Fitting a Minibinder to a Helix-Turn-Helix Protein

How does a small helical protein grip a surface where oily and charged groups lie side by side? Our target, a DNA-binding helix-turn-helix protein from Coriobacteriia, offers leucines, prolines and aromatic rings among charged side chains and exposed backbone. A binder has to cover nonpolar surface without stranding polar groups away from water.

Target sequence: MSIADNIRALRIKNNLTQEEFGEIAGVSSMAVSQWENSRAVPRMGAVQKISDYFGISKGSIIEDNEMDAFIRPKNAHPIVGSKATLPLRVLGKVHAGTMTDEEVITDEIQVPEKVALSHKHAFVLEVEGDCMDRVIPDGSHVVVDPYAEPHTGSIVVVEDENYCSIMRRYYRGSQSLMLSPDSFNEAHQDVIYKDDEPIKLVGTVVWWQAAEMME

Starting minibinder, 64 residues: SEEEAKREIREALRAIARAESLEEYRRGLAMNLRALARHGGGVRIYLEALDQVDPEEDERRRRQ

Predicted structure:
């Protein structure tokens, strides 16, 4: 796919106008139109802003044929309109608790029907902490599908050596796997696994919603 | 107990898998919610119950 195709796909998947996308990238709607029509190529400053806002690598914008990273724009125009939703259960927290926590969580969140039906065994976790706060803020709810296969750029939940669930960006190489935070807190570090090192994958994040609802 | 929770969650997950209508799907989700509320537990118990509903899919997932 070309850069133009990647930009258009990213904009459409997020239900954004060219004007709204331009606000994210720091350019006019005309500039976005020129990118999507292959009349201009975005400069790296715009690519960086898109990368930072959507939580995707610059390579995903320039070279990647897969724009599958889950993204919720912080400044997106509210999507007005009634779409059917289904309640999913909040089973626990990520970045703060263990998988064996005995705390009963009775909360539900409403999830778009298409997401719930496409991920029939998915469940919800509440985000505590800042490991992924460039993309998914503290207090958000993430829909995690234990059956969705992650790919490079996916956000995953894994169980660490302390039996705590943590949320990370997934990067699959030919001989290795890197789990990376995407955080403003630079104290968080990448973890690299060899292909033969087991990881305890809880599931892949397929949808998320910030604590503050856009209405 | 933990085994009771897993049994009820498995039943709910099987109902979800066999659902042929949105109403049946919603009923399975409600069964799942009630099982968790009644017995407690979280992600670990849910995943262990799920393993016993679709062992072929789970085995493939665990190999990742």
């Amino acid at each position: 796919m070309s850069i133009a195709d990647n930009i258009r796909a990213l904009r459409i998947k997020n239900n954004l106008t060219q004007e709204e996308f331009g606000e994210i990238a720091g350019v006019s709607s005309m500039a976005v139109s020129q990118w999507e029509n292959s009349r201009a190529v975005p400069r790296m400053g715009a690519v960086q802003k898109i990368s930072d806002y959507f939580g995707i690598s610059k390579g995903s914008i320039i070279e990647d044929n897969e724009m599958d990273a889950f993204i919720r724009p912080k400044n997106a125009h509210p999507i007005v309109g009634s779409k059917a939703t289904l309640p999913l259960r909040v089973l626990g927290k990520v970045h703060a608790g263990t998988m064996t926590d005995e705390e009963v969580i009775t909360d539900e969140i409403q999830v778009p029907e298409k997401v719930a039906l496409s991920h029939k065994h998915a469940f919800v976790l509440e985000v505590e902490g800042d490991c992924m706060d460039r993309v998914i803020p503290d207090g958000s709810h993430v829909v995690v599908d234990p059956y969705a296969e992650p790919h490079t750029g996916s956000i995953v939940v894994v169980e660490d050596e302390n039996y705590c669930s943590i949320m990370r960006r997934y990067y699959r190489g030919s001989q290795s796997l890197m789990l990376s935070p995407d955080s403003f807190n630079e104290a968080h570090q990448d973890v690299i696994y060899k292909d033969d090192e087991p990881i305890k994958l809880v599931g892949t994040v397929v949808w998320w919603q910030a604590a503050e609802m856009m209405e | 107990s933990e085994e009771e929770a897993k049994r009820e969650i498995r039943e709910a997950l099987r109902a979800i898998a066999r659902a042929e209508s949105l109403e049946e799907y919603r009923r399975g989700l409600a069964m799942n919610l009630r099982a968790l509320a009644r017995h407690g537990g979280g992600v670990r118990i849910y995943l262990e119950a799920l393993d016993q509903v679709d062992p072929e899919e789970d085995e493939r997932r665990r190999r990742q």

Every structure and binding outcome here comes from computation, with nothing measured at the bench. Mutations are always in the binder, and each mutant is built on the best design so far and compared with it.

Q: In which direction does E57->I push predicted binding?

A: Nowhere; it stays about level, and E57 is kept. In binder helix 4, the glutamate has no steady partner on the target, while isoleucine rests against target Y147. An added contact need not bring an advantage.

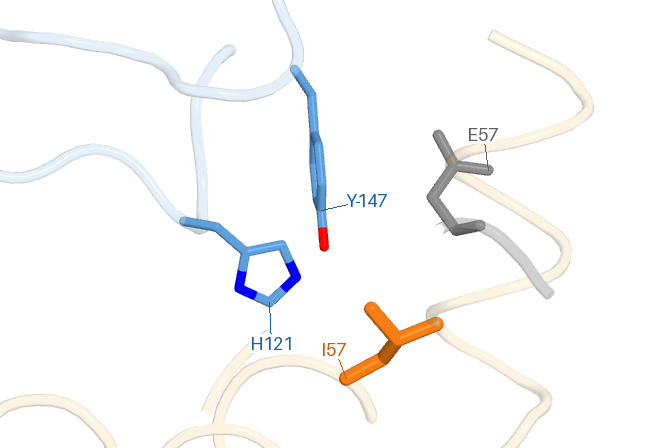
E57->I near target H121 and Y147, with the old side chain gray, the new one orange and target residues blue. These views use one predicted model apiece and draw its polar contacts as dashes; the description keeps to bonds found in a majority of the models.

Q: Is the Y25->F mutant predicted to bind better, worse or the same?

A: Better, and it is carried forward. In helix 2, tyrosine lies against target L86, L117 and K120 and hydrogen-bonds to the backbone of A116. Phenylalanine keeps those neighbors and trades the bond for packing against A116. Perhaps the hydroxyl's bond does not repay the cost of taking it out of water.

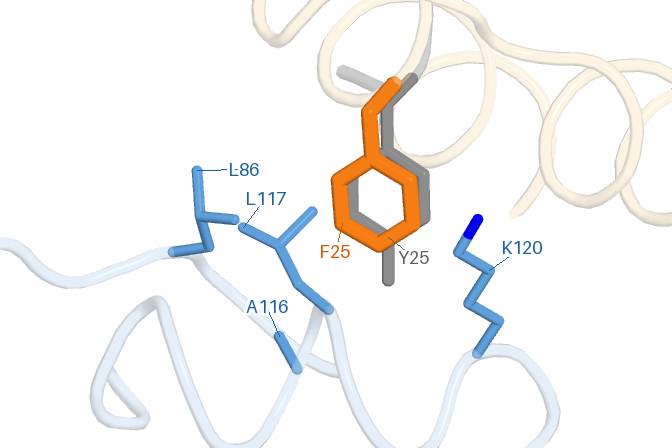
Y25->F among target L86, A116, L117 and K120.

Q: Is A19->L/A37->L a neutral change for predicted binding?

A: No, it is very detrimental. Binder A19, in a loop, has no lasting target contact, and A37 in helix 2 only grazes target R89. The mutant cannot be placed reliably on the target. Leucine may be too bulky at either position, but we cannot tell which.

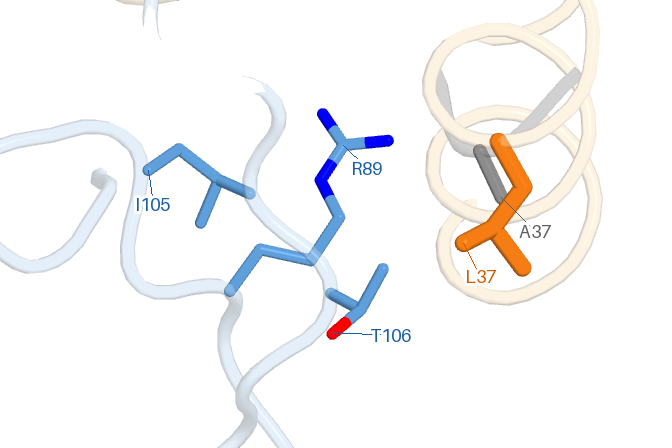
A37->L with target R89, I105 and T106.

Q: Which way does L29->V/L33->R move predicted binding?

A: Sharply downward. In helix 2, L29 touches target L86, and L33 meets target P87, R89 and E108. No trustworthy arrangement emerges for the mutant. Valine may fall short of L86, or arginine may be repelled by R89.

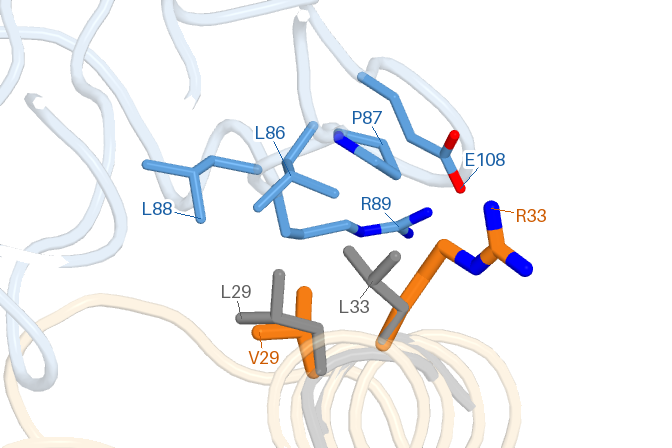
L29->V/L33->R laid onto the earlier pose, beside target L86, P87, L88, R89 and E108.

Q: Should we expect L50->Y/P55->G to bind better, worse or the same?

A: Far worse, by prediction. L50 in helix 3 nestles against target H121, P146 and Y147, while P55 in helix 4 has no steady target partner. The mutant's placement is uncertain. Tyrosine might crowd the site, and glycine might loosen the binder's fold.

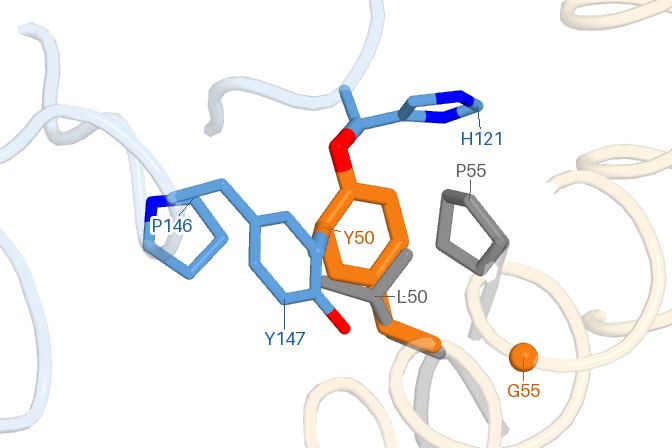
L50->Y/P55->G with target H121, P146 and Y147.

Q: Is F25->D/L29->P neutral as far as modelled binding goes?

A: No, it is detrimental. Binder F25 covers target L86, A116, L117 and K120, and binder L29 also leans on L86. The mutant finds no convincing bound position. A charge in an oily patch and a proline within a helix are both plausible causes.

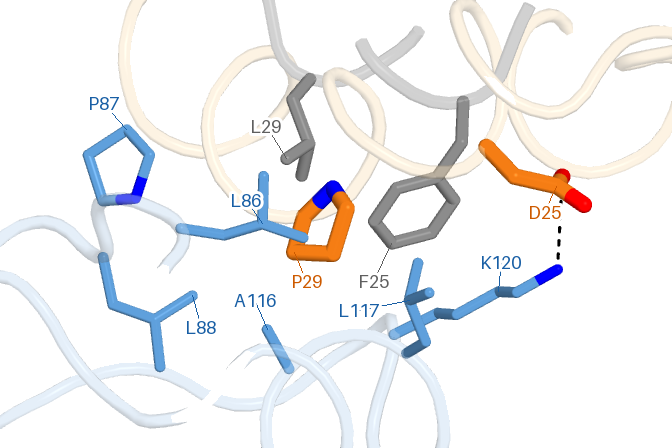
F25->D/L29->P near target L86, P87, L88, A116, L117 and K120.

Q: In which direction does A19->D push computed binding?

A: Downward. The loop alanine makes no steady target contact, and the mutant has no dependable pose, so contacts do not explain the loss. Together with the earlier leucine mutant, this suggests that the loop prefers a small residue here.

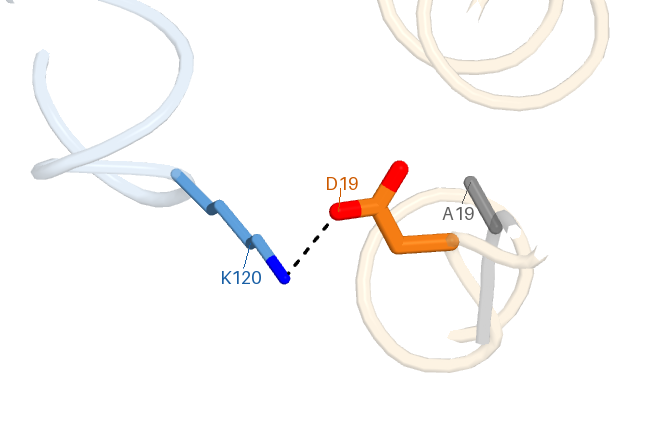
A19->D near target K120.

Q: How does A17->N/L33->I compare with the best design so far in predicted binding?

A: It is better, and both mutations stay. In helix 1, where alanine has no steady partner, N17 hydrogen-bonds to target H121. Binder I33 keeps leucine's contacts with target P87 and R89 but gives up E108. The new bond is an appealing explanation, though neither mutation is tested alone.

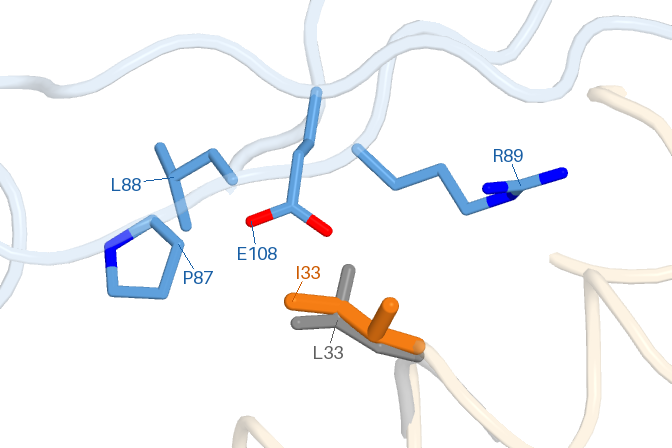
L33->I beside target P87, L88, R89 and E108.

Q: Does R26->Y/L50->I leave predicted binding unchanged?

A: No, it weakens it. In helix 2, tyrosine keeps arginine's contact with target L86 and adds packing and a hydrogen bond to E113. Binder I50, however, loses target H121 and P146, retaining only Y147. That loss may outweigh the additions, although the tyrosine could carry its own cost.

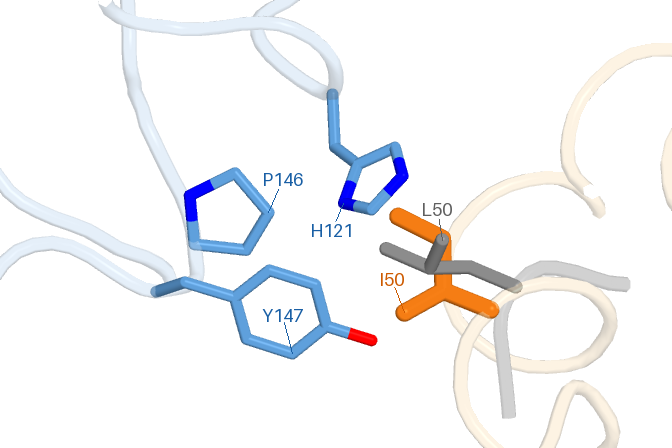
L50->I with target H121, P146 and Y147.

Q: Where does D58->E send predicted binding?

A: Nowhere much, so the best design so far stands. Neither acid at this helix 4 position steadily touches the target. Elsewhere, binder V43 loses contact with target L91, at no evident cost.

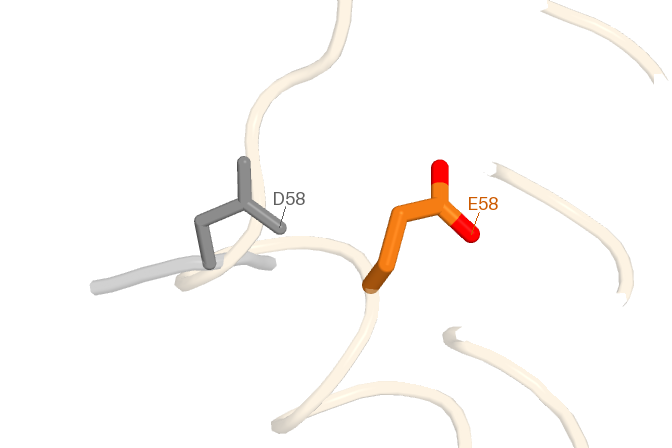
D58->E, with the old binder laid onto the new pose and no target residue close enough to draw.

Q: Is I33->N/D58->A better, worse or the same for modelled binding?

A: Better, and both are carried forward. Binder N33 still lies against target R89, but replaces packing on P87 with a hydrogen bond to its backbone. A58, like the aspartate, has no steady target contact. Elsewhere, binder L29, E57 and R61 gain packing against target L88, Y147 and P146, respectively. A small amide suits exposed strand backbone, and alanine may steady helix 4, so either could contribute.

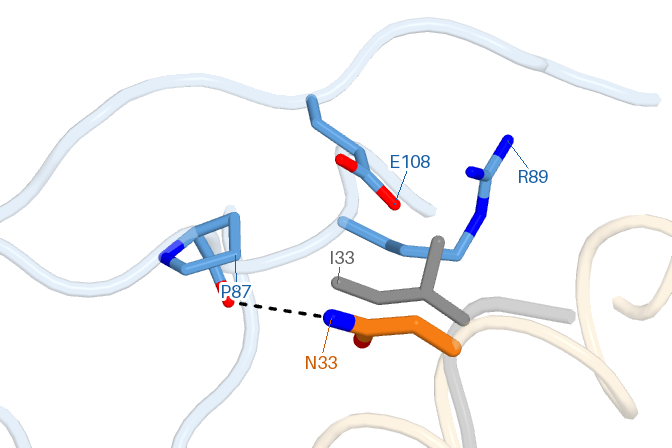
I33->N beside target P87, R89 and E108.

Q: Is R26->W neutral for predicted binding?

A: No, it is detrimental. In this design, binder R26 touches target L86 and forms a salt bridge with E113. Tryptophan covers L86 and P87 but gives up the charge pair, which the extra packing apparently cannot replace.

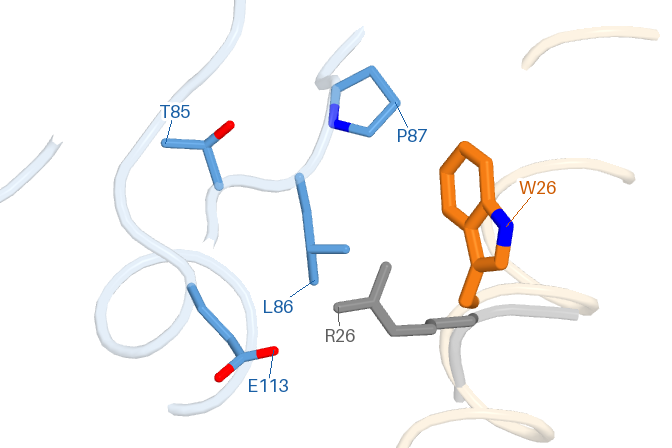
R26->W among target T85, L86, P87 and E113.

Q: In which direction does L47->W/R60->Y push modelled binding?

A: Steeply downward. L47 in helix 3 rests on target P146. R60 in helix 4 hydrogen-bonds to the backbone of target Y147 and pairs with E149. With no reliable pose for the mutant, we can only suspect crowding by tryptophan, loss of the salt bridge, or both.

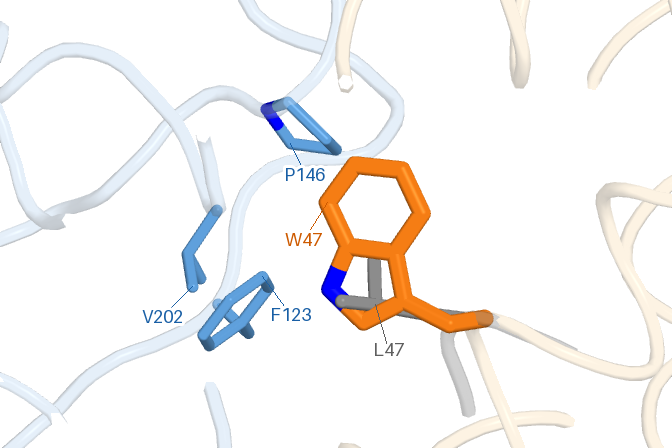
L47->W laid onto the earlier pose, with target F123, P146 and V202.

Q: Is S21->T/L22->V expected to bind better, worse or the same?

A: About the same, and it is not adopted. Neither serine nor threonine at loop position 21 engages the target steadily. L22 in helix 2 sits against target E113 and L117, which valine merely brushes, so close packing here seems to matter little.

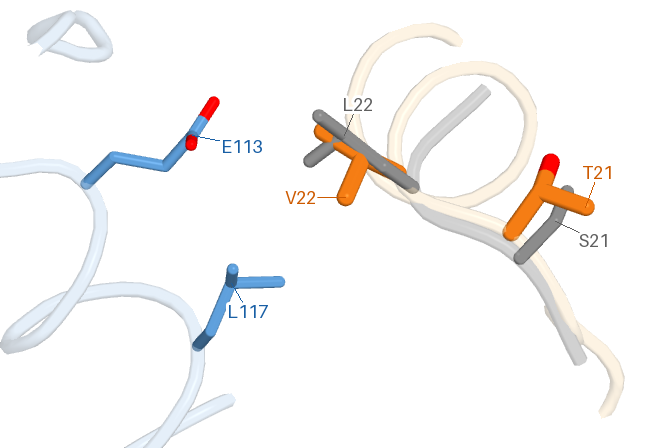
S21->T/L22->V near target E113 and L117.

Q: Is Y46->V a neutral change for computed binding?

A: No, it is severely detrimental. Y46 in helix 3 lies against target L91 and F123 and hydrogen-bonds to the backbone of H121. Valine keeps only L91, and a new contact between binder L47 and target V202 does not compensate. Tyrosine's value probably lies in spanning the nonpolar patch and reaching the backbone beyond.

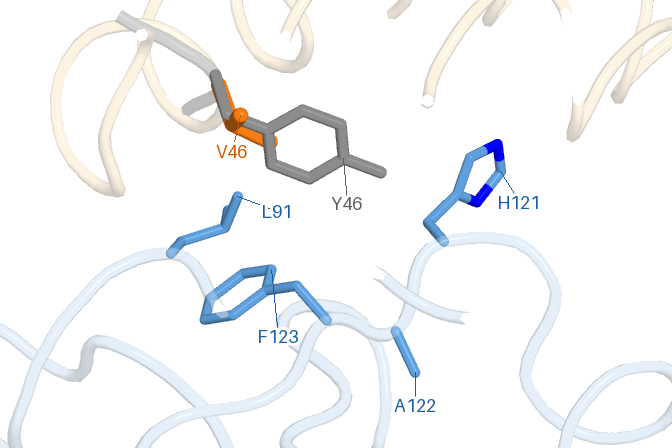
Y46->V with target L91, H121, A122 and F123.

Q: Which way does L36->V/R44->L push predicted binding?

A: Far downward. In helix 2, V36 touches target R89 and L91 as leucine does, and position 44 in helix 3 has no steady target contact before or after. The binder shifts on the target, but these contacts do not explain the loss.

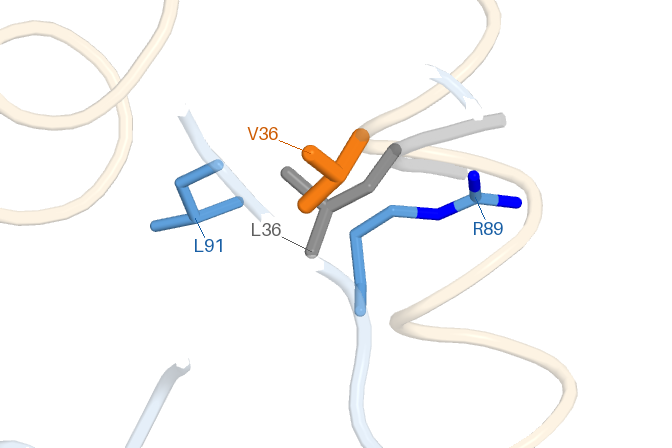
L36->V beside target R89 and L91.

The best design overall carries A17->N/Y25->F/L33->N/D58->A. It is predicted to bind far better than the start, and its interface is modelled with confidence.

Final sequence: SEEEAKREIREALRAINRAESLEEFRRGLAMNNRALARHGGGVRIYLEALDQVDPEEAERRRRQ

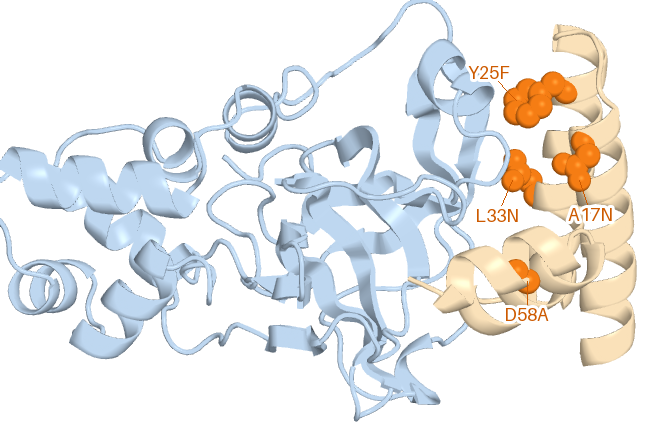
The final complex, with the target pale blue, the binder pale orange and side chains that differ from the start as orange spheres.

So what does this target want? Along binder helix 2, the predictions favor phenylalanine at 25 and leucine at 29 over the nonpolar surface around target L86, with arginine at 26 to pair with target E113. Binder L36 and A37 lie against target R89. Asparagines at 17 and 33 supply hydrogen bonds to target H121 and the P87 backbone, though each is favored only as part of a double mutation.

In helix 3, the clearest preference is tyrosine at 46, joining packing on target L91 and F123 to a backbone hydrogen bond. Paired mutations give more tentative support to leucines at 47 and 50 around target P146, and to arginine at 60 in helix 4 opposite target E149.

The predictions argue against aspartate at binder position 19, tryptophan at 26 and valine at 46. Less directly, they warn against added bulk at 37, 47 or 50, charge at 25 or 33, and proline within helix 2. They favor nonpolar side chains sized to their patches, with polar groups placed where the target offers a partner.